A nanobody against a cyclophilin-like protein

A tryptophan set in a helix, among aromatic and acidic neighbours, marked this site on a cyclophilin-like domain-containing protein from Pseudomonadota. The binder was a nanobody. All structures and binding effects described here were predicted by computer, and none was measured at the bench.

Target sequence: MKLLTAAAAITTCLLMSGNVMAQNIQIKVDGKAYAGGLNGNDAAKDFAAKLPLKLKFEDFGSTERISYLPKSLNLGSAPRSCDPQKGDITYYIPWGNLAVFVRDFRPSDNLVPLGKLSPEALKAIQESGSKDVEISLVK

Starting nanobody: EVQLVESGGGLVQAGESLRLSCAASGSIAGFRVIGWYRQPPGKQREGVAAIARNGGIKYAESVKGRFAISKANAKNTVYLQMNSLRPEDTAVYYCKVYLSGQSYWGQGTQVTVSS

Structure prediction before any mutation:
């Protein structure tokens, strides 16, 4: 049923609170699937258009798990900076990588917000070592 | 196939400096990202500093302001200048290249910082 369009007011509140889930995604590690979401900005839409992807993550410092994308994202009007929070999926422009934050980080330039992982998806990526992480659209 | 050879590690006292070098078997100008990772005792390997082909540099927060990465394309060499070293910088330091969807690693060089 479409009474999740009453969610338009709820979605508007979520937009005001910073994490907008315009597109559901699935994170799969070792055959087990976890939930995440992408926001509606142009970079997140371009990322969604490139799914599915099979990626390997690595630790960069103690704050983030990173994975290089095969192709750079078209950013359009997406913000080029953000204040990352634990579980955020972001894109670092100069290297062309996803950066998944395992804890809050300071406001950063050249960092494009793409979305947010569920706590379970974040834990799976933190513990994935160099295993394949499959990211795909949900419906 | 890319081969990487690190050098410049050693034993130093806290507050001292070291300069690591990474010699590559191929032209580093074409590598998408090249940089330094470290593995502290009993911990997972973590990225420390790297340079993208387009010149973008990033440092881990724990080393920002103390370490400086640079490259000399003509020498196919990447450097890590490590200043104001601390005991927590003790690790095996690896050079790493990302190229064409693959990562290539050197054998590592030990850095030990005594208090």
């Amino acid at each position: 049923m479409k009474l999740l369009t009453a969610a338009a007011a709820i979605t508007t509140c979520l937009l005001m609170s910073g994490n907008v889930m315009a597109q559901n995604i699935q994170i799969k590690v070792d055959g087990k699937a976890y939930a995440g979401g992408l926001n509606g900005n142009d970079a997140a839409k371009d990322f969604a258009a490139k799914l599915p992807l099979k990626l390997k993550f690595e630790d960069f410092g103690s704050t983030e798990r990173i994975s290089y994308l095969p192709k750079s994202l078209n950013l359009g009007s997406a913000p080029r900076s953000c204040d990352p929070q634990k579980g955020d999926i972001t894109y670092y422009i100069p290297w062309g990588n996803l950066a998944v934050f395992v804890r809050d980080f300071r406001p950063s330039d050249n960092l494009v917000p793409l979305g947010k992982l569920s706590p379970e998806a974040l834990k799976a990526i933190q513990e994935s070592g160099s295993k394949d992480v499959e990211i795909s659209l949900v419906k | 196939e890319v081969q990487l050879v690190e050098s410049g590690g050693g034993l130093v006292q806290a507050g001292e400096s070291l300069r690591l070098s990474c010699a590559a078997s191929g032209s580093i100008a074409g590598f998408r990202v090249i940089g330094w990772y470290r593995q502290p005792p009993g911990k997972q390997r973590e990225g420390v500093a790297a340079i993208a082909r387009n010149g973008g540099i990033k440092y881990a927060e724990s080393v920002k302001g103390r370490f400086a990465i640079s490259k000399a394309n003509a020498k196919n060499t990447v450097y890590l200048q490590m200043n104001s070293l601390r005991p927590e910088d003790t690790a095996v330091y690896y050079c790493k290249v990302y190229l064409s969807g693959q990562s290539y690693w050197g054998q590592g060089t030990q850095v030990t910082v005594s208090s």

Residues are numbered sequentially along each chain, without an antibody numbering scheme. In the starting model, the binder's CDR1 and CDR2 loops gathered around the target's Trp95, while CDR3 reached its Tyr68 and Glu58. From the framework, Tyr37 hydrogen-bonded to the target's Glu58, and Gly47 paired with the target backbone at Asp59 and Gly61. Each round made swaps in the running best, initially the starting nanobody, and was judged against it.

Round 1. Arg32Leu in CDR1 and Tyr59Trp in CDR2 had a strongly negative predicted effect. Arg32 had hydrogen-bonded to the target backbone at Leu69, Trp95 and Gly96, whereas Tyr59 only grazed the target's Phe60. The variant could not be placed reliably. Leucine's side chain cannot donate hydrogen bonds, a plausible cause, although the tryptophan may have contributed.

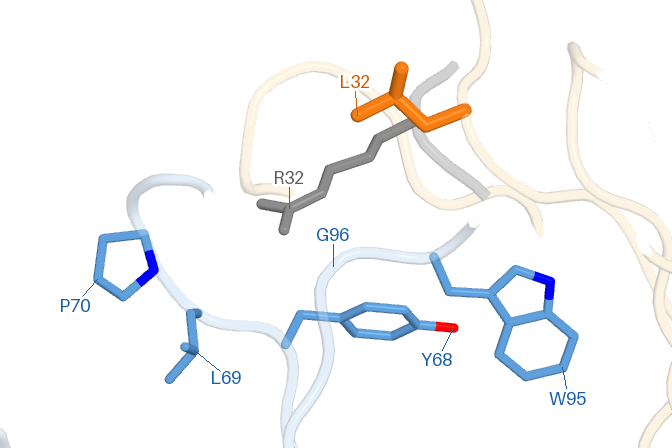
Arg32Leu near the target's Leu69, Trp95 and Gly96, with the old side chain gray, the new one orange and target residues blue. Only one of the repeated predictions is pictured each time, with dashes for its possible hydrogen bonds; the text goes by what most predictions agree on, which may be fewer bonds.

Round 2. For Gly56Ile and Lys58Ile in CDR2, with Tyr98Val in CDR3, the predicted effect was sharply negative. Lys58 had lain along the target's Phe60, Tyr92 and Trp95 and formed a salt bridge with its Glu64. Gly56 had made a backbone hydrogen bond to Trp95, and Tyr98 had rested against the target's Tyr68. No dependable complex emerged, perhaps because both a charge and an aromatic ring were gone.

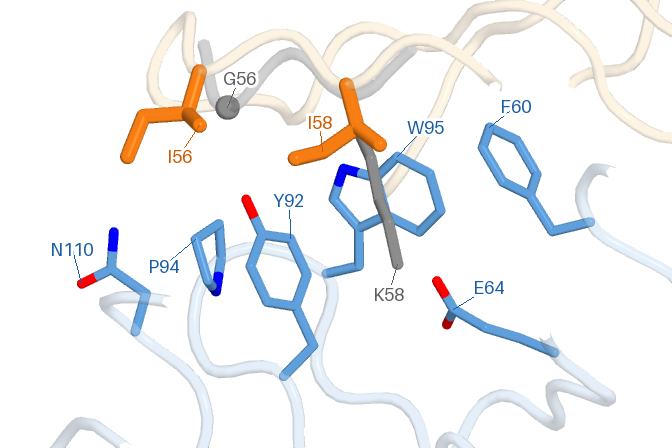
Lys58Ile and Gly56Ile beside the target's Phe60, Glu64, Tyr92 and Trp95.

Round 3. Gly56Val, Lys58Arg and Tyr98Phe produced a large positive predicted effect and became the running best. Val56 kept the backbone bond to the target's Trp95 and added contact with its Pro94. Arg58 preserved lysine's aromatic contacts and salt bridge, and Phe98 stayed against the target's Tyr68, though the binder's Val33 lost contact with Trp95. Added nonpolar surface and arginine's flat guanidinium group, which suits aromatic rings, may both have helped, but no swap was isolated.

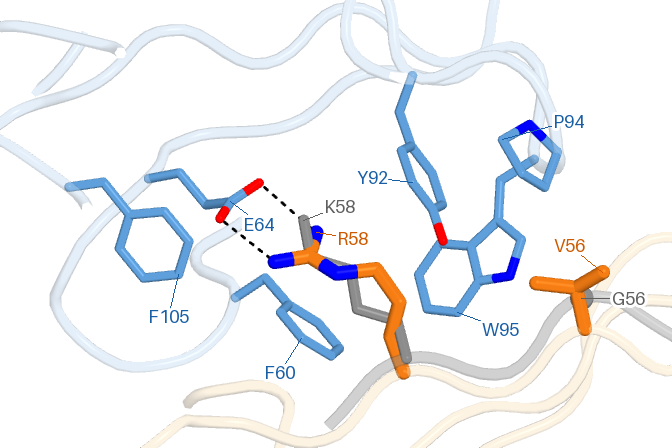
Lys58Arg and Gly56Val with the target's Phe60, Glu64, Tyr92, Pro94 and Trp95.

Round 4. The predicted effect of Ala52Trp, Val56Tyr and Ile57Trp, all in CDR2, was strongly negative. Ala52 had sat against the target's Trp95, Val56 against its Pro94, and Ile57 at the edge of Trp95. The model found no convincing arrangement, suggesting that so many large rings crowded a close-fitting loop.

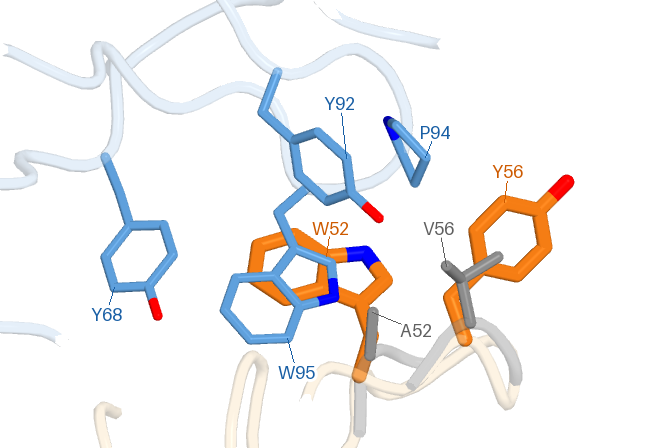
Ala52Trp and Val56Tyr near the target's Tyr92, Pro94 and Trp95.

Round 5. Arg32Phe, Ile51Val and Asn54Ser were together heavily negative in predicted effect. Phe32 leaned on the target's Trp95, Val33 regained contact with it, and Val51 newly brushed it. However, Arg32's backbone bonds disappeared, as did the hydrogen bond from Asn54 in CDR2 to the backbone of the target's Pro94. Nonpolar contact apparently could not replace these polar links.

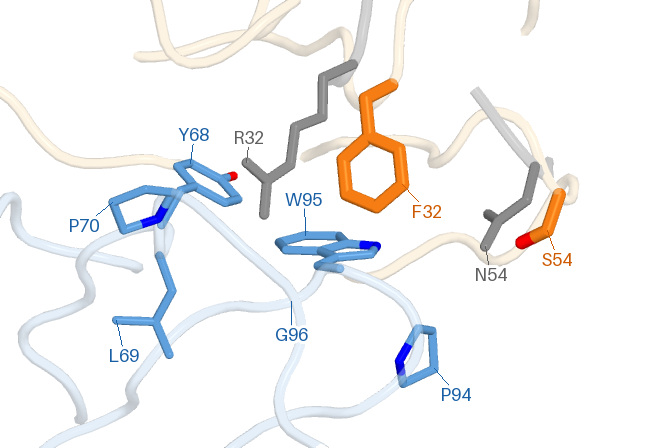
Arg32Phe and Asn54Ser beside the target's Leu69, Pro94, Trp95 and Gly96.

Round 6. Val33Arg in CDR1 and Ala50Trp in CDR2 gave a large negative predicted effect. Val33 had touched the target's Tyr68 and Ala50 its Trp95. With both enlarged, the binding geometry became uncertain, probably for lack of room beside those rings.

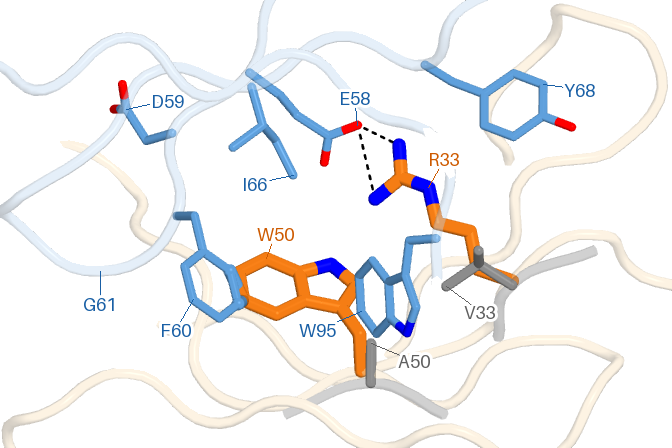
Ala50Trp and Val33Arg among the target's Phe60, Ile66, Tyr68 and Trp95.

Round 7. With Ala29Ser in CDR1 and Leu99Met in CDR3, the predicted effect was positive, and both were carried forward. Neither position engaged the target consistently before or after, so the contacts did not explain the gain.

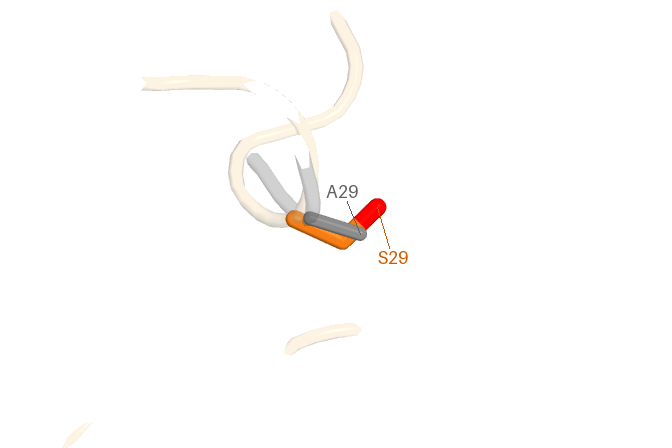
Ala29Ser, with no target residue close enough to be drawn.

Round 8. Ser100Asn and Gly101Leu in CDR3 had a positive predicted effect and joined the running best. Position 100 remained free of lasting contact, but Leu101 reached the target's Pro70, which glycine had not. Covering proline's nonpolar ring was a likely benefit, though the swaps were not tested apart.

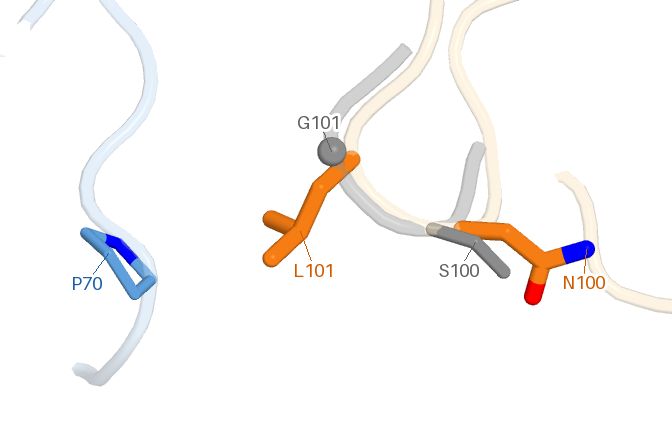
Gly101Leu and Ser100Asn near the target's Pro70.

Round 9. Val33Gln, paired with Lys96Leu in CDR3, was strongly negative in predicted effect. Gln33 retained the contacts that valine by then made with the target's Tyr68 and Trp95, adding a hydrogen bond to Tyr68. Leu96 merely skimmed Tyr68 and gave up lysine's salt bridge to the target's Glu58. In CDR2, Ala52 shifted from Trp95 to Pro94, and Asn54 and Val56 lost their hydrogen bonds. These losses seemed to outweigh the new bond.

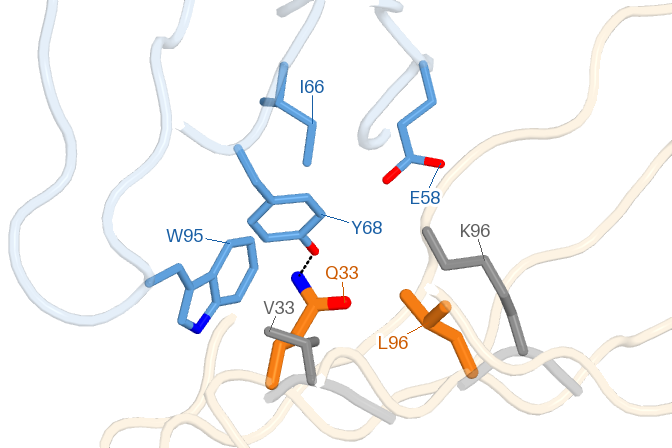
Val33Gln and Lys96Leu with the target's Glu58, Tyr68 and Trp95.

Round 10. A large negative predicted effect followed Val56Trp and Arg58Leu. Val56 had fitted against the target's Pro94 and now also Trp95, while Arg58 joined aromatic contact to a salt bridge with the target's Glu64. The variant had no trustworthy placement. Excess bulk at 56, lost charge at 58, or both could have been responsible.

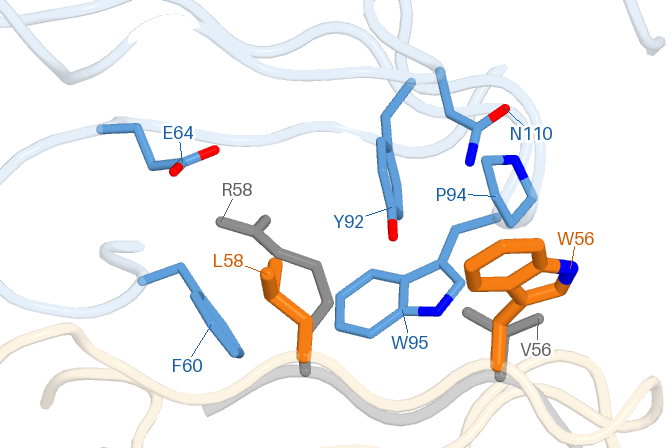
Arg58Leu and Val56Trp near the target's Phe60, Glu64, Pro94 and Trp95.

Round 11. For Ala50His and Ala52Ser, the predicted effect was negative by a wide margin. Both alanines had rested on the target's Trp95. His50 kept that contact, reached the target's Phe60 and hydrogen-bonded to its Tyr68, but Ser52 only brushed Pro94 and Trp95, and Asn54 lost its bond to Pro94. The larger residue may have gained its contacts by displacing the rest of the loop.

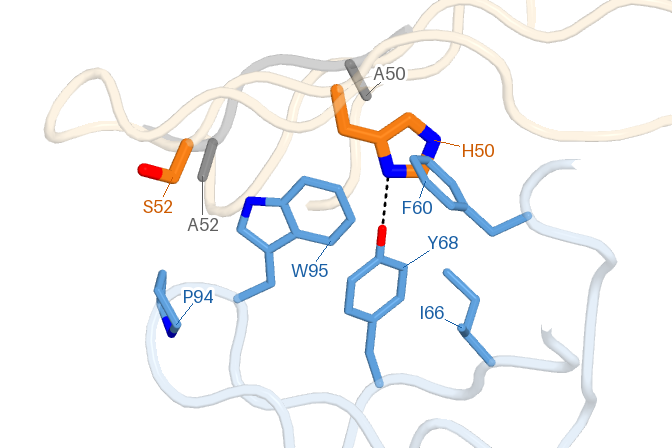
Ala50His and Ala52Ser beside the target's Phe60, Tyr68, Pro94 and Trp95.

Round 12. Ala50Val, Tyr59Asp and Phe98Ser brought a strongly negative predicted effect. The original residues had met the target's Trp95, Phe60 (lightly) and Tyr68, respectively, and the new complex could not be modelled with confidence. Branching at 50 and the loss of rings at 59 and 98 were all possible causes.

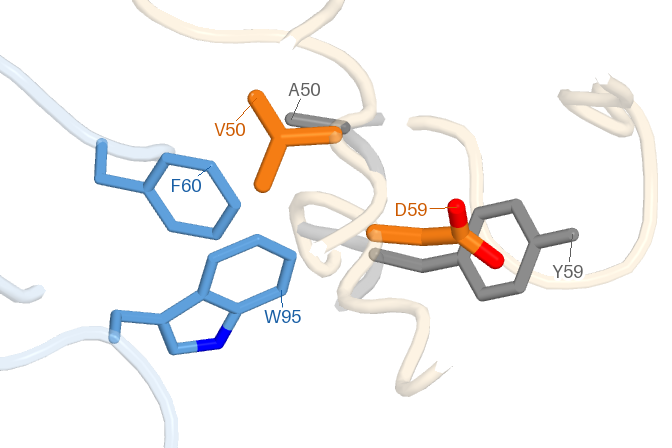
Ala50Val and Tyr59Asp near the target's Phe60 and Trp95.

Round 13. The predicted effect of Asn54His with Tyr59Ser was negative. His54 did not reproduce asparagine's bond to the backbone of the target's Pro94, and Ala52 came away from Trp95. Ser59, like tyrosine, hardly met the target's Phe60. The visible changes pointed to a loosened CDR2.

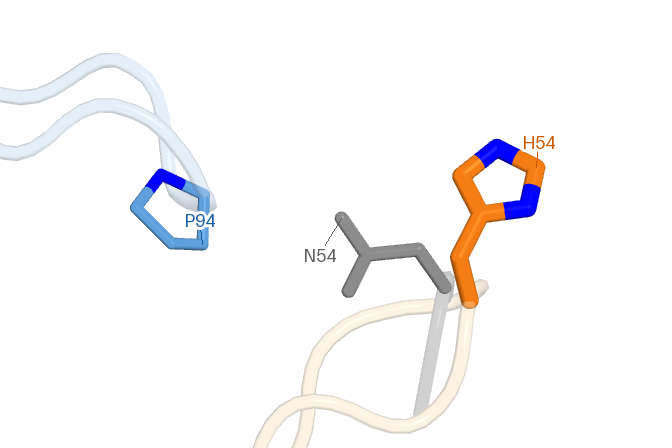
Asn54His beside the target's Pro94.

Round 14. Ala50Ser and Leu101His also had a negative predicted effect. Ser50 remained against the target's Trp95, whereas His101 lost leucine's hold on its Pro70. That loss may have mattered, as may placing a hydroxyl against a largely nonpolar ring.

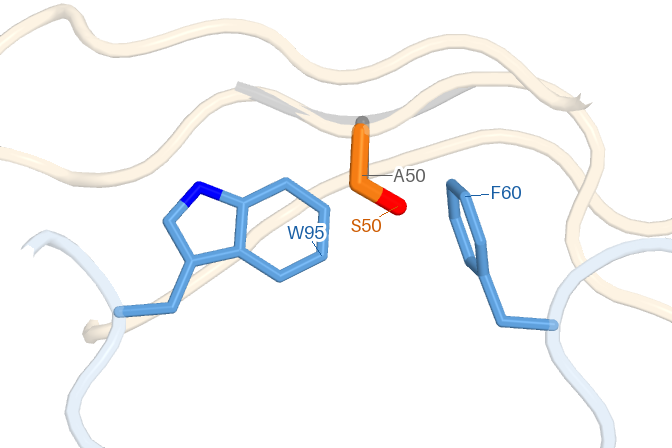
Ala50Ser next to the target's Phe60 and Trp95.

Round 15. Val56Ala, Ile57Met and Phe98Leu came out negative in predicted effect. Ala56 kept the contact with the target's Pro94 and the backbone bond to its Trp95, but no longer pressed against Trp95. Met57 grazed the target's Tyr92 as well as Trp95, and Leu98 still met its Tyr68. Smaller side chains at 56 and 98 probably covered the surface less fully.

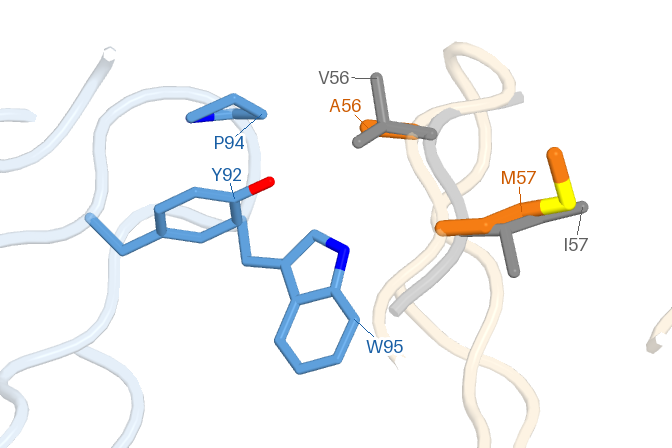
Val56Ala and Ile57Met with the target's Tyr92, Pro94 and Trp95.

Round 16. With Arg32Lys and Tyr59Arg, the predicted effect was strongly negative. Lys32 made only glancing contact with the target's Tyr68, Leu69, Trp95 and Gly96, and the backbone hydrogen bonds vanished. Arg59 stayed marginal to the target's Phe60. Charge alone appeared insufficient at 32, where arginine's broad guanidinium group could bridge separate carbonyls, although the swap at 59 may have shared the blame.

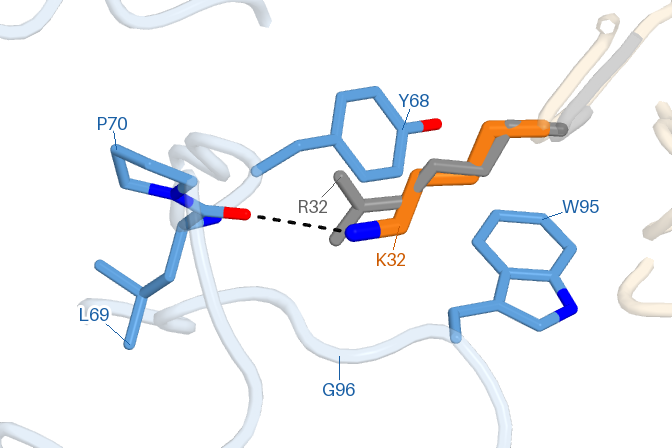
Arg32Lys near the target's Tyr68, Leu69, Trp95 and Gly96.

Round 17. Asn54Pro and Arg58Gly had a large negative predicted effect. Pro54 lost the bond to the target's Pro94. Gly58 scarcely reached the target's Phe60 and Trp95 and abandoned its Tyr92 and Glu64. CDR2 thus shed both polar links and aromatic contact, which probably accounted for the decline.

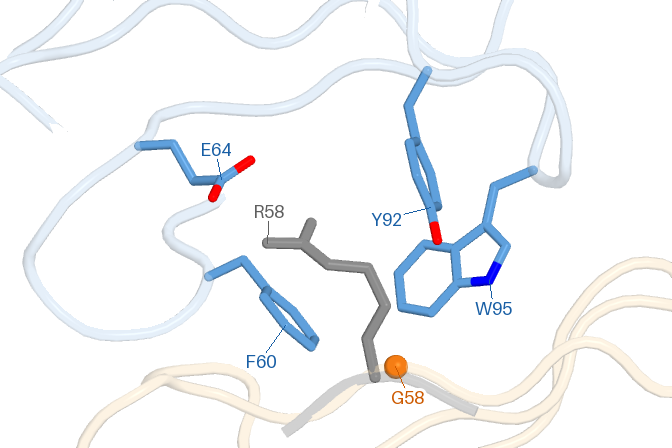
Arg58Gly beside the target's Phe60, Glu64, Tyr92 and Trp95.

Round 18. Asn54His with Tyr59Asp was strongly negative in predicted effect. Again the bond to the target's Pro94 and Ala52's contact with Trp95 were lost. The design differed from round 13 only in having aspartate instead of serine at binder position 59, so aspartate was the more costly. Both just brushed the target's Phe60, and the contacts left the difference unexplained.

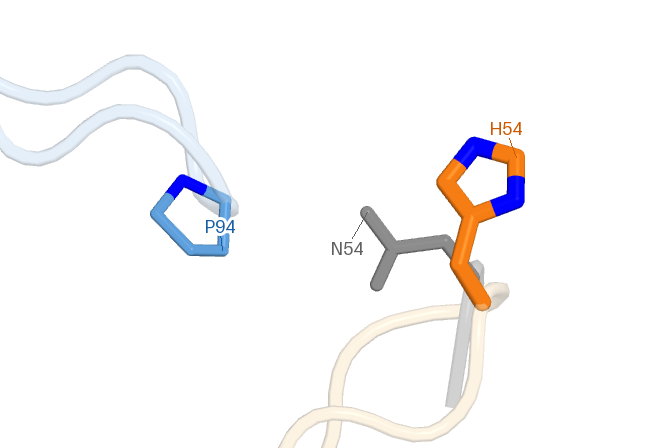
Asn54His near the target's Pro94.

The best design overall came from round 8 and carried Ala29Ser, Gly56Val, Lys58Arg, Tyr98Phe, Leu99Met, Ser100Asn and Gly101Leu. Its interface was modelled confidently, and its predicted effect relative to the start was strongly positive.

Final nanobody: EVQLVESGGGLVQAGESLRLSCAASGSISGFRVIGWYRQPPGKQREGVAAIARNGVIRYAESVKGRFAISKANAKNTVYLQMNSLRPEDTAVYYCKVFMNLQSYWGQGTQVTVSS

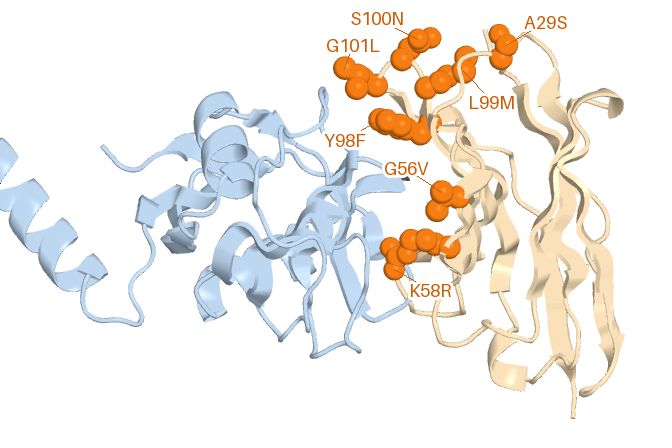
The whole final complex, with the target pale blue, the binder pale orange and side chains that differ from the start shown as orange spheres.

The predictions favored a close nonpolar fit around the target's Trp95, secured by polar links. On the binder, that meant alanine at 50 and 52 and valine at 33 and 56. Arg32 and Asn54 supplied hydrogen bonds to the target backbone. Position 58 called for a long, positive side chain, arginine in the best design, to cross the target's aromatic patch and reach its Glu64. In CDR3, the models favored Lys96 opposite the target's Glu58, an aromatic ring at 98 against its Tyr68, and leucine at 101 against its Pro70. The framework contacts of Tyr37 and Gly47, and the salt bridge from the binder's Glu61 to the target's Arg106, persisted but were never tested.

The predictions disfavored large rings at binder positions 50, 52 and 56, loss of charge at 58 or 96, replacement of Arg32 or Asn54, and aspartate at 59. Because swaps always came in groups, most of these preferences remained inferences about combinations.